The target is a ComF family protein from Staphylococcus.

Target sequence: MVRCIQCNKQFVEPLNAVTIFKPAMIFCKQCEIVWEAVRIRGKTRRCPRCLKLLGADEQMCLDCEWLARNYTLMNQLYSQFQYDGVMKTLLQRYKFDKDVALCEQLAAIISFPKQRYDLIIPIPSPVERDCQRTFNPVRMVLSHLQIRYKAIIVMDYRAKQANLSKSARMQARNPFQIVDDVDLADAQVLLIDDIYTTGLTVHQAAEKLFVRKIRKFDVFTFAR

Starting nanobody, numbered sequentially along the chain: QVQLQESGGGLVQAGGSLRLSCAAAGRNFSIIAMGWFRQAPGKEREFVGTMWWLSGRTYYADSVKGRFIISRDNAKNTVYLQMNSLKPEDTAVYYCAAYVYNSGTNEKYVYWGQGTQVTVSS

All structures and binding effects here are computed predictions, not measurements.

## Variant 1: Y99H and Y101F

The predicted affinity for Y99H with Y101F shows a large decline from the starting design. Originally, in the binder's CDR3 loop, Y99 rests against target F21, and Y101 against the target's hydrophobic F112, L145 and I147. The variant cannot be placed reliably on the target, and neither substitution can be blamed alone. The starting design remains the current lead.

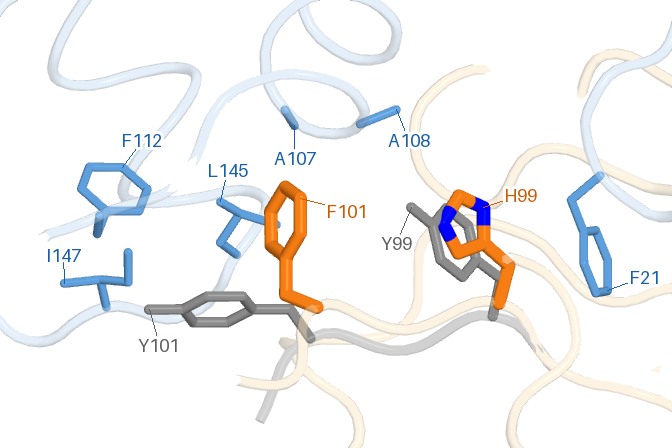
Y99H and Y101F are laid onto the earlier pose, with old side chains gray, new ones orange, and target residues including F21, F112, L145 and I147 blue. Dashes in these pictures mark polar contacts in a single prediction; the text goes by what most predictions agree on, which may be fewer bonds.

## Variant 2: S30A and G104K

As a variant of the current lead, S30A with G104K is predicted to be a stronger binder. In CDR1, A30 gives up serine's hydrogen bond to the target's L145 backbone but still touches target L145 and Q146. In CDR3, G104 grazes target R116, whereas K104 finds no lasting partner. Elsewhere, binder F47 gains contact with target M1 and V2, while binder A33 eases away from target F21. The contacts do not reveal which substitution helps, and both are carried forward.

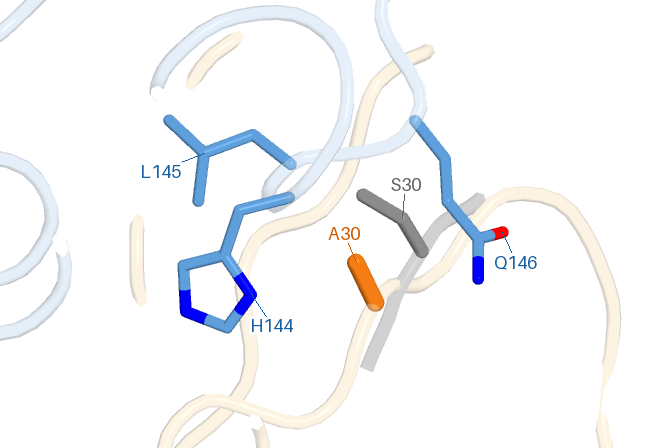
S30A is shown beside target H144, L145 and Q146.

## Variant 3: K108M

The modelled complex with the K108M variant is far less tight than with the current lead. K108, in CDR3, lies against target A108 and hydrogen-bonds to the backbone of target A107, A108 and I110. With methionine, no dependable binding arrangement emerges. Methionine has similar reach but no ammonium group to donate hydrogen bonds to backbone carbonyls, so lysine's tip is probably an anchor.

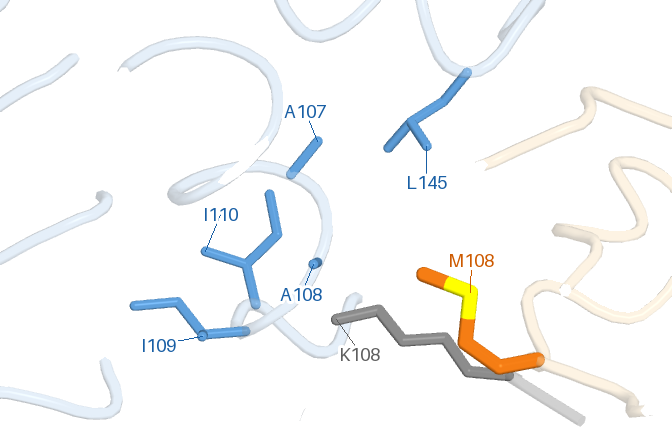
K108M is shown with target A107, A108, I109 and I110.

## Variant 4: A30P and I32Y

Against the target, the variant with A30P and I32Y is expected to perform far worse than the current lead. In the lead's CDR1, A30 and I32 both touch target L145, and A30 also meets target Q146. The variant's placement is uncertain. Proline may constrain the loop, or tyrosine may crowd the site.

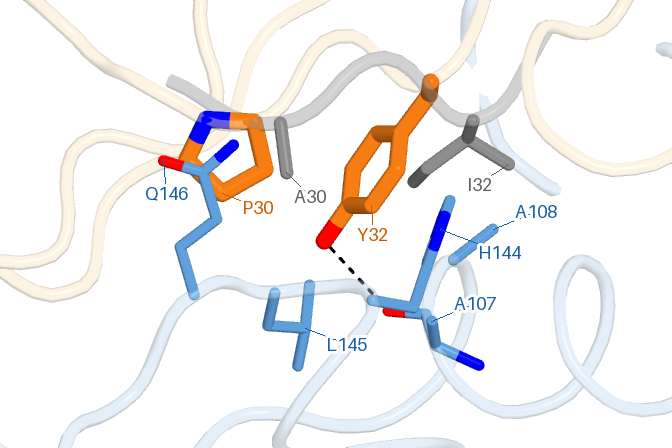
A30P and I32Y appear near target A107, A108, L145 and Q146.

## Variant 5: I32G

When it comes to I32G, predicted binding gets worse. Isoleucine leans on target L145, while glycine only brushes target E104 and H144. CDR3 changes too: binder Y101 trades target F112 and I147 for A107, and binder N106 loses its hydrogen bond to the target's P113 backbone, although binder S103 settles against target Q146. A side chain at binder position 32 may therefore help seat the neighbouring loop.

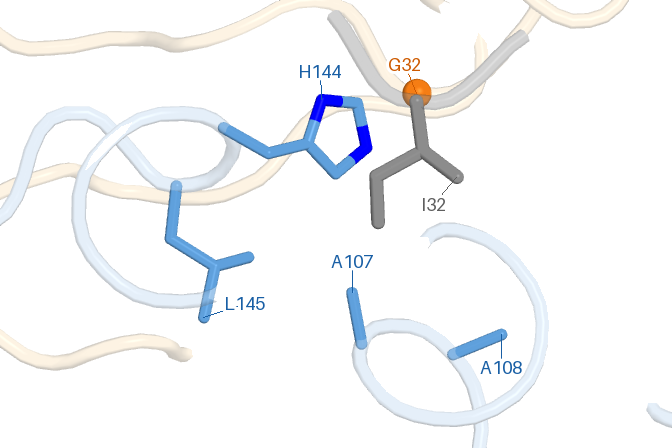
I32G is shown with target A107, A108, H144 and L145.

## Variant 6: I32F and Y59K

What I32F and Y59K do to computed binding is weaken it. Binder F32 keeps target L145 and adds A107 and A108, while position 59 in CDR2 exchanges target R3 and N8 for V2. The nanobody shifts, gaining contacts such as binder T50 with target F21, but separating binder F47 from target M1 and V2, and binder W52 from target I5. Either substitution could drive the shift; extra local contact does not guarantee a better interface.

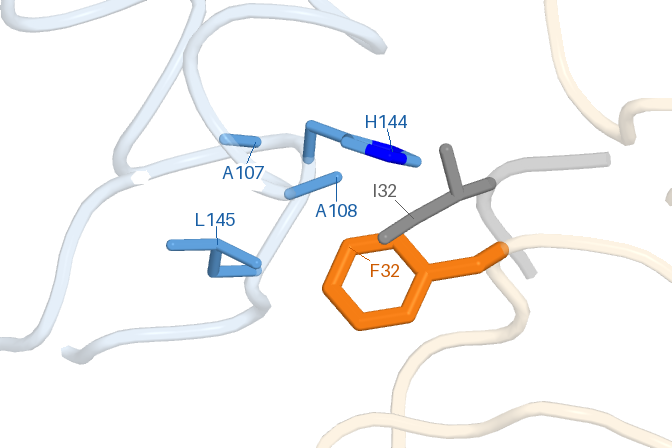
I32F appears beside target A107, A108, H144 and L145.

## Variant 7: W53H and S103T

The predicted affinity for W53H with S103T shows no real departure from the current lead. In CDR2, the backbone of W53 hydrogen-bonds to target E104, which H53 scarcely reaches. In CDR3, T103 sits more firmly against target Q146 than serine does. The effects may cancel, or both may be small. Neither substitution is kept.

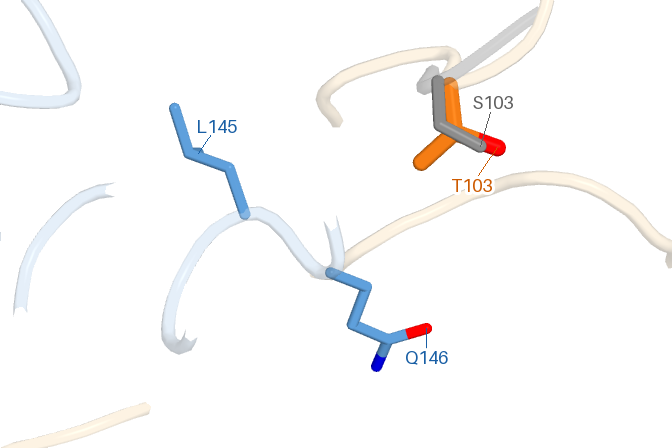
S103T is shown next to target L145 and Q146.

## Variant 8: F29L and K108N

The variant combining F29L and K108N is modelled as a much weaker binder than the current lead. F29, in CDR1, only skims target Q146, whereas binder K108 bonds to the target's backbone. The variant has no trustworthy pose. Asparagine may be too short to preserve those bonds, consistent with the anchoring role suggested by K108M, though F29L could contribute.

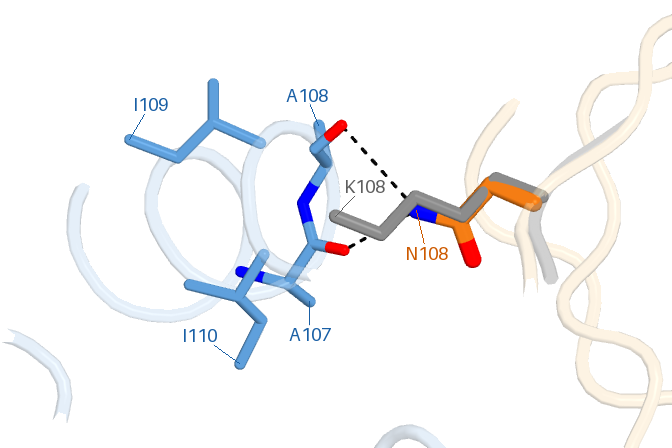
K108N appears with target A107, A108, I109 and I110.

## Variant 9: Y101V

The Y101V variant is predicted to bind far less tightly than the current lead. The binder's tyrosine spans target F112, L145 and I147; with valine, the complex cannot be modelled convincingly. Hydrophobicity alone seems insufficient, probably because a short, branched side chain cannot cover this patch as a ring does.

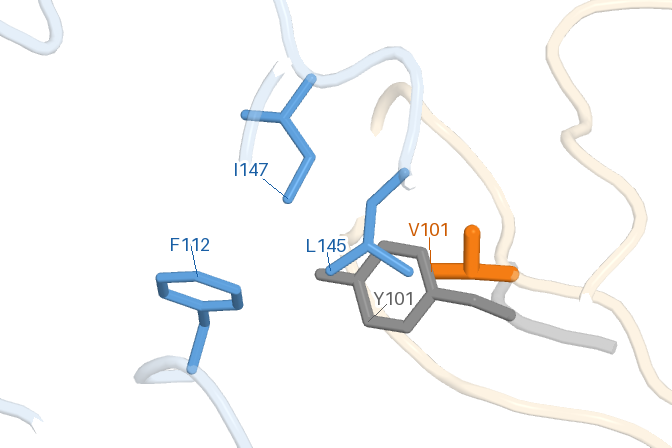
Y101V is shown with target F112, L145 and I147.

## Variant 10: S103Q

Against the target, S103Q is computed to perform better than the current lead. Serine hardly reaches target Q146. Glutamine lies against target Q146 and I147 and hydrogen-bonds to the backbone of target L145 and Q146. Its length and terminal amide likely allow bonds that neither serine nor threonine makes here. S103Q joins the lead.

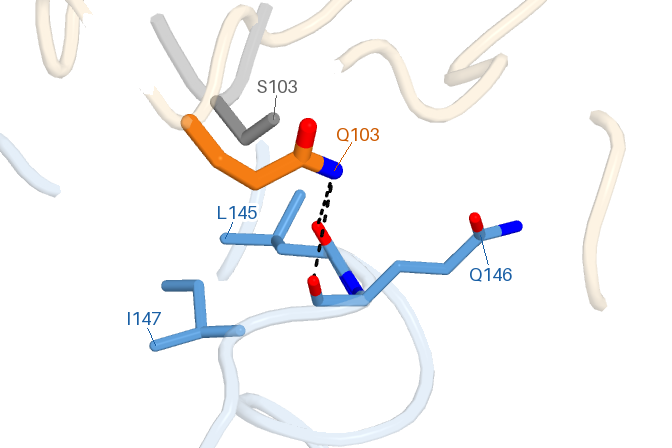
S103Q appears beside target L145, Q146 and I147.

## Variant 11: I32L and Y101F

With I32L and Y101F, predicted binding stays about level with the current lead. Binder position 32 moves from target L145 to H144, and binder F101 retains target L145 and I147 but loses F112. The tyrosine hydroxyl thus seems dispensable in this setting, which casts suspicion on Y99H in the first variant without proving it responsible. The lead is unchanged.

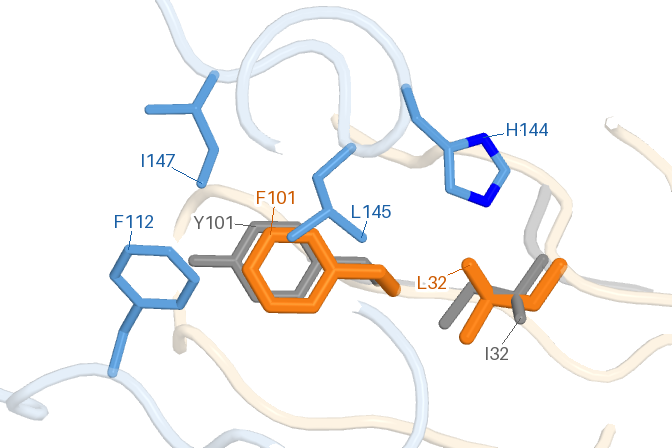
I32L and Y101F are shown with target F112, H144, L145 and I147.

## Variant 12: L54R and Y99I

The expected effect of L54R with Y99I is to weaken binding greatly. In the lead, CDR2's L54 nestles among target V100, C103, E104 and H144, and binder Y99 meets target F21. No reliable arrangement is found for the variant. A long, charged arginine may suit the leucine site poorly, or position 99 may need its tyrosine; the pairing leaves this open.

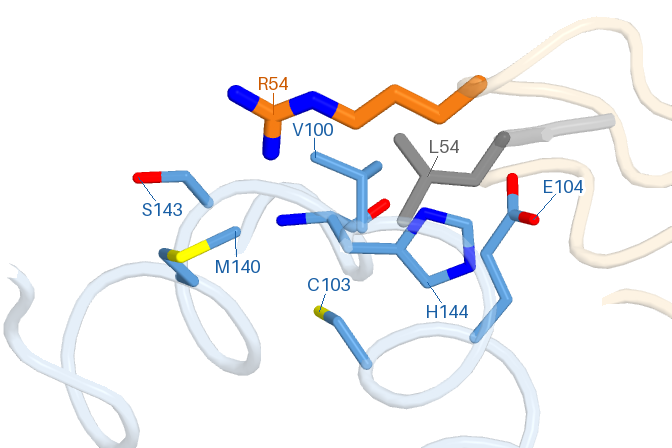
L54R appears among target V100, C103, E104 and H144.

## Variant 13: I32M and A33I

The predicted affinity for I32M with A33I improves on the current lead. Binder M32 keeps target L145 and extends to A107 and A108. Phenylalanine reaches these too, but flexible methionine may fit more easily. Binder A33 has only a glancing contact with target F21, and I33 has no persistent partner. Binder L54 also loses target C103. Credit cannot be divided, and both substitutions are carried forward.

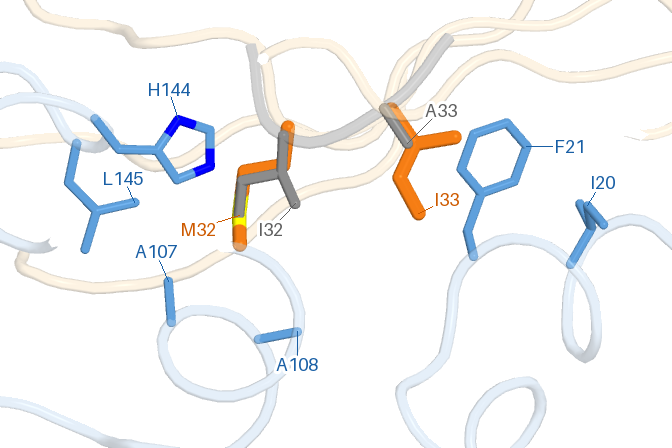
I32M and A33I are shown with target F21, A107, A108 and L145.

## Variant 14: I33A and A98Q

As a variant of the current lead, I33A with A98Q is predicted to be a weaker binder. The restored A33 touches target F21, while CDR3 position 98 has no steady contact before or after. Binder Y99 gains a hydrogen bond to the target's F21 backbone and binder L54 regains target C103, but binder Y101 loses target F112. These mixed changes do not clearly explain the decline.

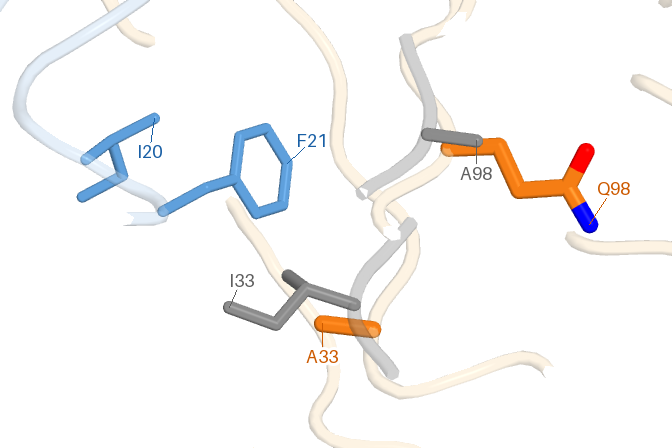
I33A and A98Q appear with target I20 and F21.

## Variant 15: W52F and L54A

With W52F and L54A, the modelled complex is much less tight than with the current lead. Both CDR2 side chains shrink. F52 keeps target E104 but loses A108, while A54 keeps target E104 and H144 but loses V100. The backbone hydrogen bond from position 54 to target E104 survives, suggesting that the cost lies in reduced hydrophobic coverage at one or both positions.

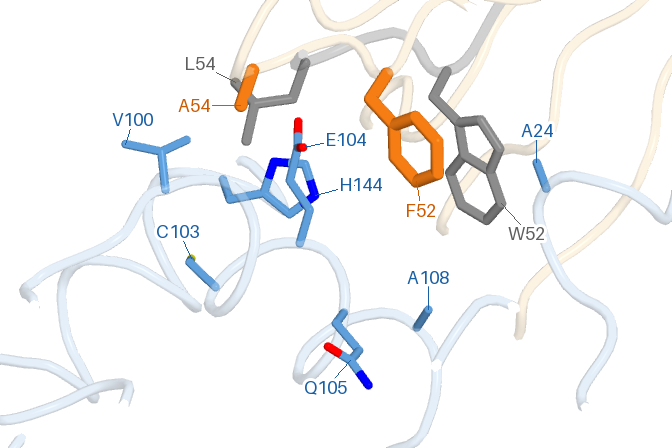
W52F and L54A are shown near target V100, E104, A108 and H144.

## Variant 16: T50S

Against the target, T50S is expected to perform on par with the current lead. Neither side chain at this CDR2 position engages the target consistently, so removing a methyl group plausibly matters little. The lead keeps threonine.

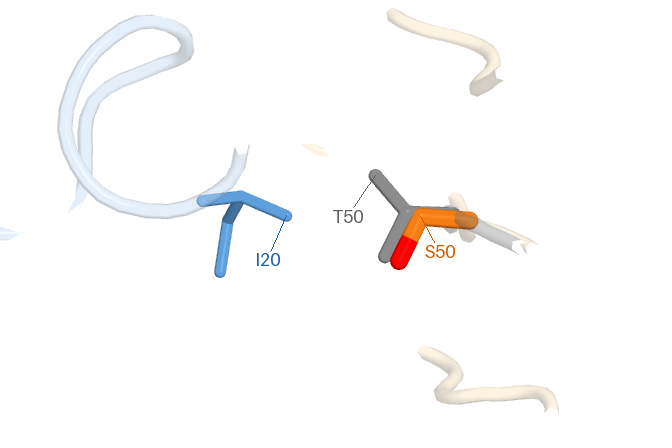
T50S is shown with target I20.

## What the predictions favor

The best design overall is variant 13, which carries S30A, I32M, A33I, S103Q and G104K. It has a confidently modelled interface and is predicted to bind far better than the starting nanobody.

Final sequence: QVQLQESGGGLVQAGGSLRLSCAAAGRNFAIMIMGWFRQAPGKEREFVGTMWWLSGRTYYADSVKGRFIISRDNAKNTVYLQMNSLKPEDTAVYYCAAYVYNQKTNEKYVYWGQGTQVTVSS

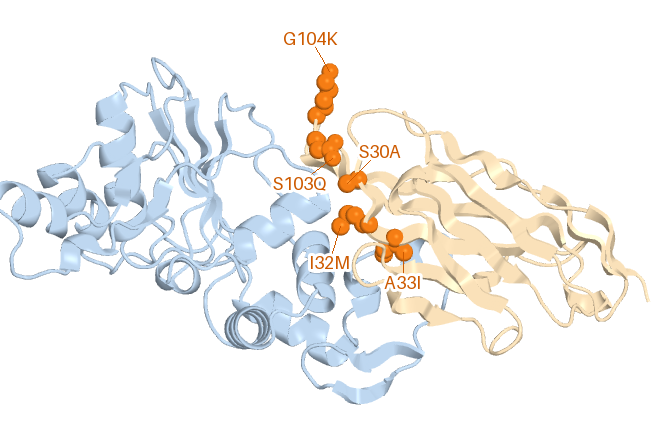
The final complex shows the target in pale blue and the binder in pale orange, with side chains that differ from the start as orange spheres.

The predictions favor hydrophobic coverage around target L145: an aromatic ring at binder position 101 and, as parts of paired substitutions, a small alanine at 30 and a flexible methionine at 32. Along the target helix bearing E104, they favor the binder's bulky W52 and L54, with binder residues 53 to 55 hydrogen-bonding to that glutamate. Binder V110 covers target F21, and binder Y99 is best retained, although it is never varied alone.

The favored polar side chains reach the target's backbone: lysine at binder position 108 and glutamine at 103, alongside asparagine at 106. The predictions argue against replacing that lysine, shortening 101 to valine, removing the side chain at 32, or shrinking 52 and 54 together. More tentatively, they also disfavor aromatic rings at 32, proline at 30 and arginine at 54.